User: Here are a DUF4468 domain-containing protein from Bacteroidota and a 66-residue minibinder.

Target: MKKYIQALLFCSLMVFASDCFSQTTTATAEDVPKKKNETKITEVITTDSLSASELLQRAVNWVKKESTIYGKSSGVTTGSKAECTAIFPVKPKELNPEVDYTGKISMHIAIECKDNRFKYTISQIKHISTSGKTSAGSIDNKVPDCGSMIMGDLVWKKLKGEALRGAGKVVEDLKEGMKKDSKDVEKEEW

Starting design: GPQYVEISEPASLEAALAAIDVARDNLDDVSIDVEIDEDGRATLRVESDDIDPELVERLRAALSAN

Predicted structure:
């Protein structure tokens, strides 16, 4: 009973405040969704006169296309959604040559398509070492999974920065891929 | 208990990524959600136990730097 009354009042206030570019810190503990320890990056991109099916086919083509900078795992297409995992090889020797952090940064990419727009979501950004002994895990970890004794703060900060720059590159490539007519893919594969 | 902060600015993806980096470097056990709409406005949502006003201003500065 109380939650419905508070929600109605809160919704009214948010509607009036939406045009002010304001910061909001007024959510109560009961209104806060259950915690999900994950960095998530989402963008909606509008397109001119492109059907959901054409955009989905462009997304499928992009998911299957090889990159020279990062690998992609085999993609999955479900209804209006295409997904893959991007994999960046990393070898962060600069700050501690005594420990081998060589491995990969992986991130999940999901692309949802509607008429005249698509939305990507990047999530599950993590570092996994080749050895299995020096993995940092999720970029959301303040303390790397392998422990701060094995991976110092400077190495971890550098890895997190590399991961976010990788996400930026994936987005850049996706946006370019979504501009290519789905029928033109065979001409460009050579 | 957990605190929830929402910051919305006109921002590029690069600025949003920089703001994510600032949040992760300064918070433990954090959930971060960034949404960039078709008007180029980025909404950064951060959930954590210890978000102080100085950090909020750093996040806003990072988001609006570009």
């Amino acid at each position: 009973m109380k939650k419905y009354i508070q929600a109605l009042l809160f919704c009214s206030l948010m509607v009036f405040a939406s045009d002010c570019f304001s910061q909001t810190t007024t959510a109560t503990a009961e209104d806060v969704p259950k915690k999900k320890n994950e960095t998530k990056i989402t963008e909606v991109i509008t397109t001119d006169s492109l059907s959901a099916s054409e955009l989905l086919q462009r997304a499928v083509n992009w998911v299957k296309k090889e990159s020279t900078i990062y690998g992609k795992s085999s993609g999955v297409t479900t209804g209006s959604k295409a997904e893959c995992t991007a994999i960046f090889p990393v070898k962060p020797k600069e700050l501690n040559p005594e420990v081998d952090y060589t491995g990969k940064i992986s991130m999940h990419i999901a692309i949802e398509c509607k008429d005249n727009r698509f939305k990507y979501t990047i999530s599950q950004i993590k570092h996994i070492s080749t050895s299995g002994k020096t993995s940092a895990g999720s970029i959301d970890n303040k303390v790397p999974d392998c422990g701060s004794m094995i991976m110092g703060d400077l190495v971890w900060k550098k890895l997190k920065g590399e991961a976010l720059r990788g996400a930026g590159k994936v987005v850049e490539d996706l946006k370019e891929g979504m501009k290519k007519d789905s029928k033109d893919v065979e001409k460009e594969e050579w | 208990g957990p605190q929830y902060v929402e910051i919305s600015e006109p921002a590029s993806l690069e600025a949003a990524l920089a703001a994510i980096d600032v949040a992760r470097d300064n918070l433990d056990d954090v959930s971060i959600d960034v949404e960039i709409d078709e008007d180029g406005r980025a909404t950064l949502r951060v959930e954590s136990d210890d978000i102080d006003p100085e950090l909020v201003e750093r996040l806003r500065a990072a988001l609006s730097a570009n």

How does the binder sit?

Expert: Its second strand pairs with target residues 38 to 44 through backbone hydrogen bonds from Ile32, Val34 and Ile36. Its first helix lays Leu13, Leu17 and Ile20 against a hydrophobic patch formed by target Ile41, Leu164 and Val171, then runs past target Lys157 and Lys160. Every structure and effect here is computed from a structural model's assessment of the interface, not measured.

User: The starting design is the current lead. Binder Asp28, in a loop, forms a salt bridge with target Lys142, while Glu38 grazes target Val44 and Thr46. Does changing Asp28 to Lys and Glu38 to Arg reduce predicted binding?

Expert: Yes, greatly. No reliable pose emerges. Placing a lysine opposite Lys142 plausibly turns attraction into repulsion, though either substitution could be responsible.

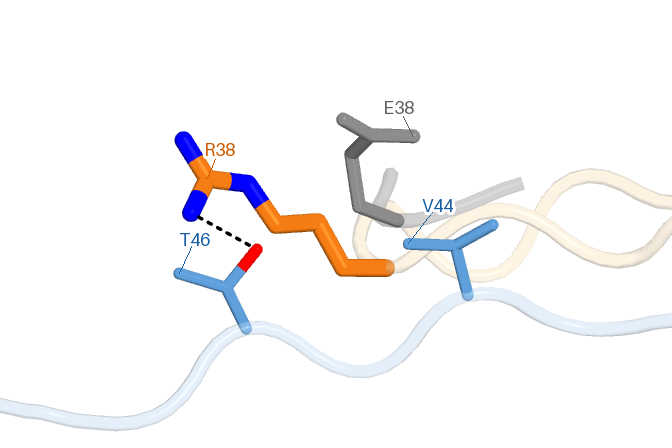
Glu38 to Arg near target Val44 and Thr46, with the old side chain gray, the new one orange and target residues blue. Each close-up shows one of several predicted models, with close polar atoms joined by dashes; some don't hold up in repeat predictions, and the text doesn't count them.

User: Leu13, in the first helix, rests on target Val171. Tell me whether Leu13 to Phe gains or loses predicted affinity.

Expert: It loses affinity, and its placement becomes uncertain. A rigid aromatic ring may fit this hydrophobic spot less well than leucine.

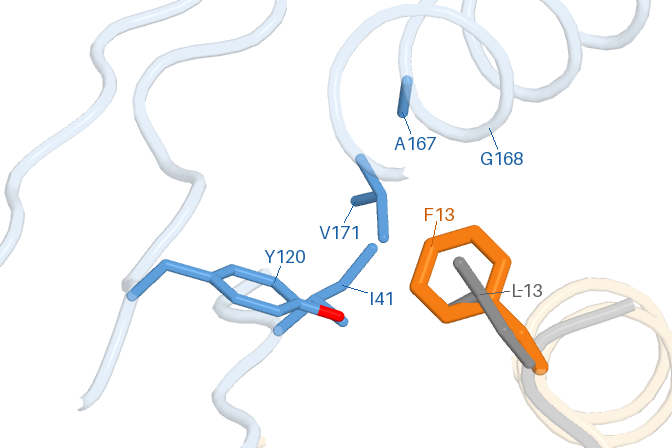
Leu13 to Phe amid target Ile41, Tyr120 and Val171.

User: Ile36 pairs with target Thr42 and Val44 and lies against Glu43. Is Ile36 to Ala predicted to be harmful or helpful?

Expert: Very harmful, leaving no dependable pose. Alanine can make the same backbone bonds, so the loss probably reflects isoleucine's packing and its branched shape, which favors strands.

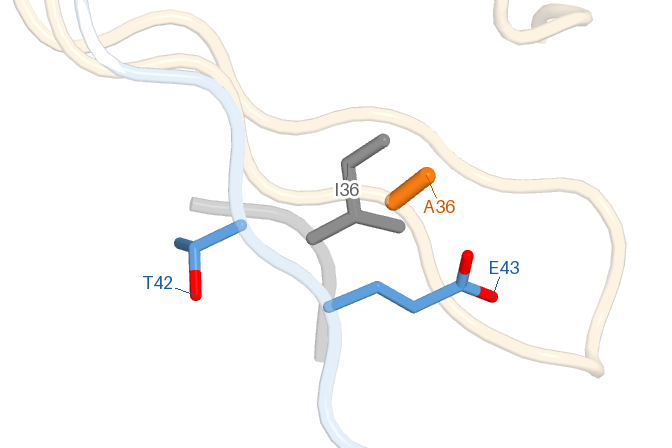
Ile36 to Ala beside target Thr42 and Glu43.

User: Helical Asp21 contacts target Leu164, and strand residue Asp37 brushes target Val44. Classify the predicted effect of Asp21 to Arg with Asp37 to Ala: enhancing, neutral or detrimental?

Expert: Detrimental, with the docking unresolved. Arginine may be unwelcome near the target's lysine-bearing helix, but the two effects cannot be separated.

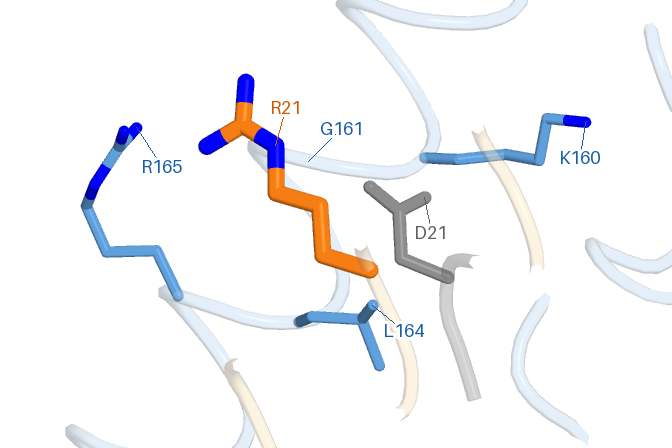
Asp21 to Arg near target Lys160, Leu164 and Arg165.

User: Leu17 sits on target Ile41 and Leu164, and Ile36 on the target's strand. Does Leu17 to Met with Ile36 to Met outperform the current lead?

Expert: No, it is predicted to fall far short, without a settled pose. Both replacements of Ile36 remove branching, which may matter, although Met17 could contribute here.

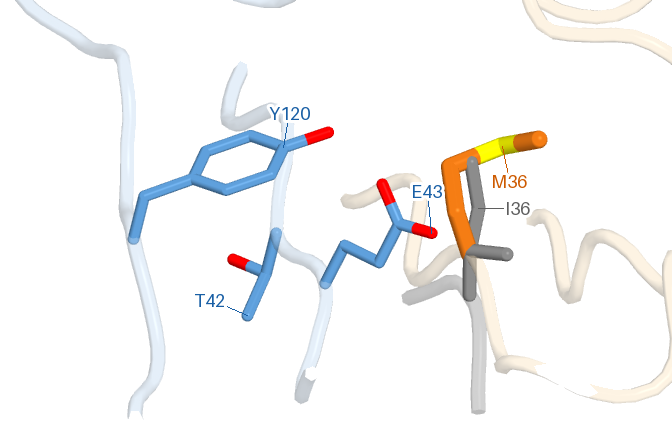
Ile36 to Met beside target Thr42, Glu43 and Tyr120.

User: Loop residue Asp29 hydrogen-bonds to target Asn37, and strand residue Ser31 to the backbone of target Lys36 and Asn37. Does Asp29 to Gly with Ser31 to Glu reduce predicted binding?

Expert: Yes, sharply, and the complex is poorly defined. Glycine has no side chain to bond with, and glutamate lacks serine's hydroxyl, so either could loosen this end of the strand.

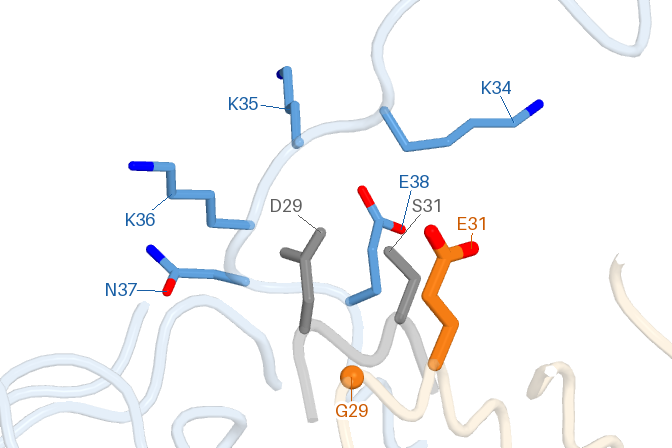
Asp29 to Gly and Ser31 to Glu along target residues Lys34 to Glu38.

User: Glu6, in the first strand, has no lasting target contact. Does Glu6 to Lys gain or lose predicted affinity?

Expert: Neither; it is about unchanged. Lysine finds no steady partner either, which probably explains why the charge reversal is tolerated. Glu6 stays.

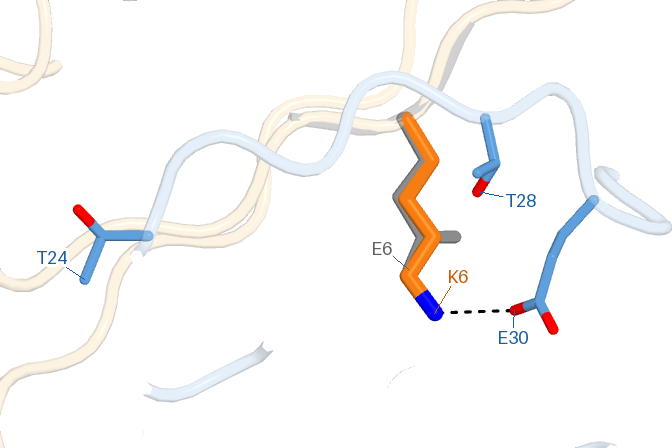
Glu6 to Lys with target Thr24, Thr28 and Glu30.

User: Arg60, in the second helix, also lacks a steady contact. Is Arg60 to Thr harmful or helpful?

Expert: Roughly neutral in the prediction. Threonine likewise stays off the interface, and the substitution is not kept.

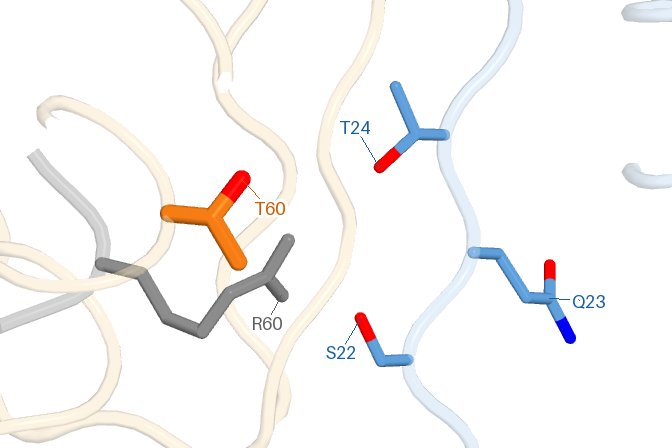
Arg60 to Thr with target Ser22, Gln23 and Thr24.

User: Ser31 bonds to the target's backbone, and Glu47, in the third strand, leans on target Lys35. How would you classify Ser31 to Leu with Glu47 to Pro?

Expert: Strongly detrimental to predicted affinity, with no trustworthy pose. Leucine adds bulk and removes the hydroxyl, while proline tends to disrupt strands. Either might be enough.

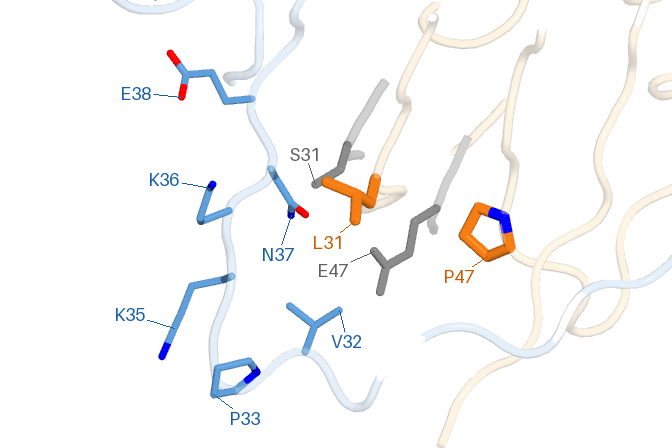
Ser31 to Leu and Glu47 to Pro near target Lys35, Lys36 and Asn37.

User: Glu35, in the pairing strand, only skims target Thr42. Does Glu35 to Thr outperform the current lead?

Expert: No, they are predicted to perform alike. Threonine suits strands and settles against Thr42, but that brings no clear benefit, so Glu35 remains.

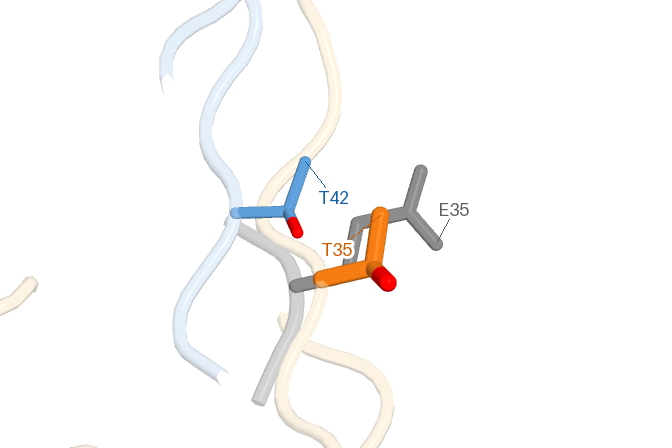
Glu35 to Thr beside target Thr42.

User: Asp29 bonds to target Asn37, and Val34 pairs with target Lys40 and Thr42. Does Asp29 to Glu with Val34 to Lys reduce predicted binding?

Expert: Yes, severely, and no clear pose survives. Lysine would put a charge near hydrophobic target Ile41, and glutamate may overreach Asn37. Neither is tested alone.

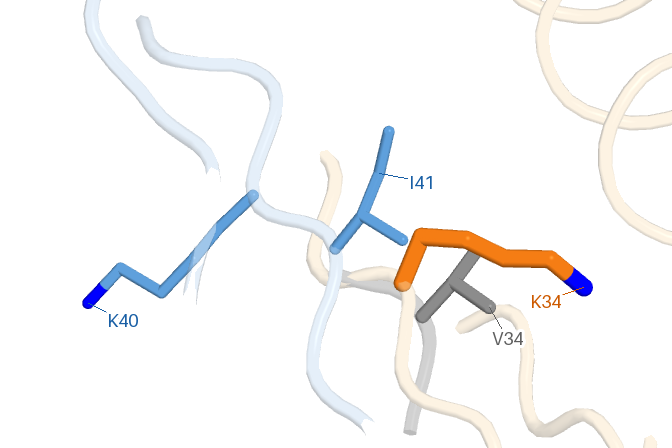
Val34 to Lys, overlaid on the earlier design's pose, beside target Lys40 and Ile41.

User: Now take Asp29 to Lys alone, again replacing the partner of target Asn37. Does it gain or lose predicted affinity?

Expert: It loses a great deal, and cannot be placed reliably. This shows the position matters in its own right. With the glycine and glutamate variants, it suggests that aspartate's short reach and charge suit this lysine-rich target loop.

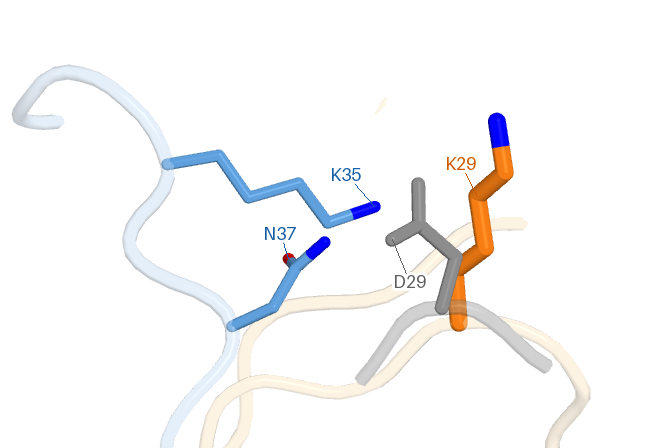
Asp29 to Lys, overlaid on the earlier design's pose, near target Lys35 and Asn37.

User: Asp25, in the first helix, lies against target Lys157. Is Asp25 to Asn harmful or helpful?

Expert: Helpful in the prediction, and it becomes the current lead. Asn25 keeps the Lys157 contact and adds a hydrogen bond to target Lys160, while binder Leu17 loses touch with target Ile41. The new bond may outweigh giving up a negative charge.

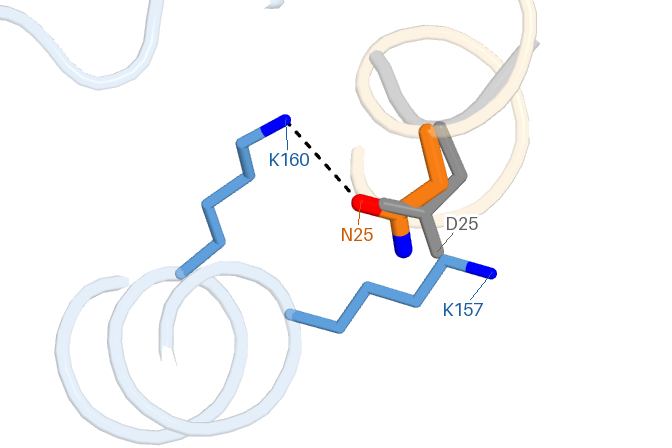
Asp25 to Asn beside target Lys157 and Lys160.

User: Tyr4, in the first strand, touches target Val32. Helical Arg24 now rests on target Ile139 and Lys160, its backbone bonding to the latter. Classify Tyr4 to Val with Arg24 to Asn.

Expert: Enhancing, as modelled, and both are carried forward. Val4 makes no steady contact, and Asn24 keeps only the backbone bond. Removing a positive charge beside Lys160 may help despite the lost packing, but neither substitution can claim the credit alone.

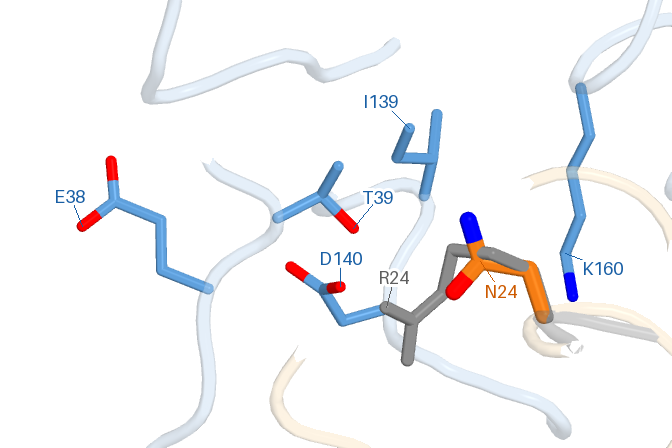
Arg24 to Asn near target Thr39, Ile139 and Lys160.

User: Ile20, in the same helix, nestles against target Thr39, Ile41 and Leu164. Does Ile20 to Ala outperform the current lead?

Expert: No, it is predicted to underperform. Alanine reaches only Leu164, and the binder shifts. Leu17 regains target Ile41, but Asp21 leaves Leu164, Asn25 leaves Lys157, and Asp28 nears the like-charged target Asp153. Isoleucine's bulk probably seats the helix.

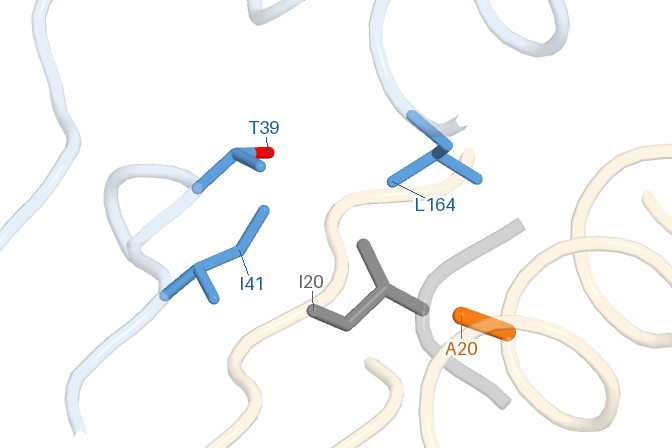
Ile20 to Ala facing target Thr39, Ile41 and Leu164.

User: Asp21 still contacts target Leu164. Does Asp21 to Glu reduce predicted binding?

Expert: No, it increases it, giving a new current lead. Glu21 keeps the Leu164 contact and the pose shifts. Binder Asn24 trades its backbone bond for side-chain bonds to target Lys160 and the backbone of Ile139, and also presses against Lys160. Unlike the earlier arginine, glutamate adds length while staying negative, which may seat the helix better.

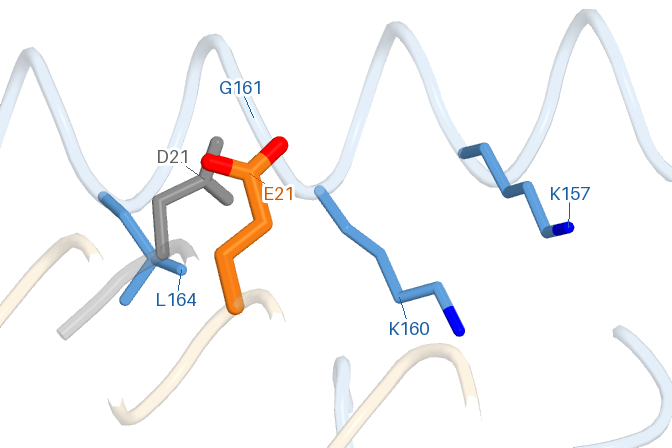
Asp21 to Glu near target Lys157, Lys160 and Leu164.

User: Ser31 now only brushes target Lys35 through Glu38. Does Ser31 to Asp gain or lose predicted affinity?

Expert: It loses heavily. Aspartate lies against target Asn37, and binder Asn24 loses its bond to Ile139. All the larger residues tried at 31 accompany large losses, so space may be tight, though only this one is tested alone.

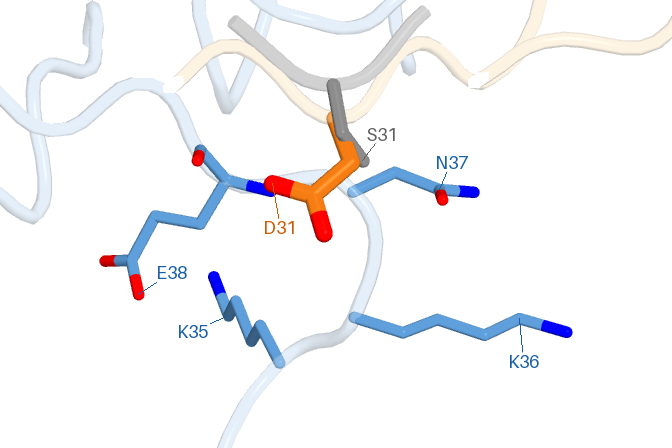
Ser31 to Asp along target Lys35, Lys36, Asn37 and Glu38.

User: Val56, in the second helix, has no steady target contact. Is Val56 to Asn harmful or helpful?

Expert: Harmful in the prediction. Asn56 makes no steady contact either, yet binder Asn24 loses its Ile139 bond and its packing on Lys160, bonding instead to target Thr39 and, through its backbone, to Lys160. Contacts at 56 do not explain this; a polar residue may disturb the binder's own packing.

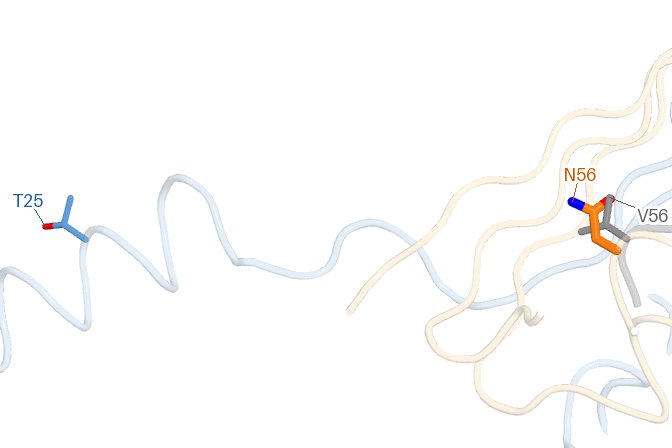
Val56 to Asn with target Thr25.

User: Which design is best overall?

Expert: The one combining Tyr4 to Val, Asp21 to Glu, Arg24 to Asn and Asp25 to Asn. Its interface is confidently modelled, and its predicted binding is far better than the starting design's.

Final design: GPQVVEISEPASLEAALAAIEVANNNLDDVSIDVEIDEDGRATLRVESDDIDPELVERLRAALSAN

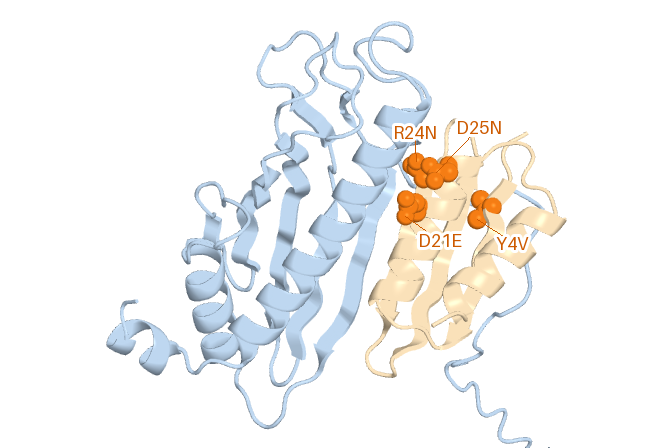
The final complex, with the target pale blue, the binder pale orange and the side chains changed from the start as orange spheres.

User: What does this target want from a binder?

Expert: The predictions favor a strand that pairs with target residues 38 to 44, using branched hydrophobic residues as in binder Ile32, Val34 and Ile36. Beside it they favor a helix with aliphatic side chains: Leu13 on target Val171, and Ile20 on target Thr39, Ile41 and Leu164.

Further along, they prefer acidic or neutral polar groups: Glu21 against target Leu164, Asn24 bonding to Ile139 and Lys160, Asn25 against Lys157, and Asp28 paired with Lys142. Aspartate at binder position 29 and a small serine at 31 are worth keeping, although neither makes a firm contact in the final model.

They disfavor shrinking Ile20 or Ile36, phenylalanine at 13, asparagine at 56, lysine at 29 and, less certainly, other positive charges facing the target's lysines. Positions 6, 35 and 60 tolerate the substitutions tried, without predicted gain.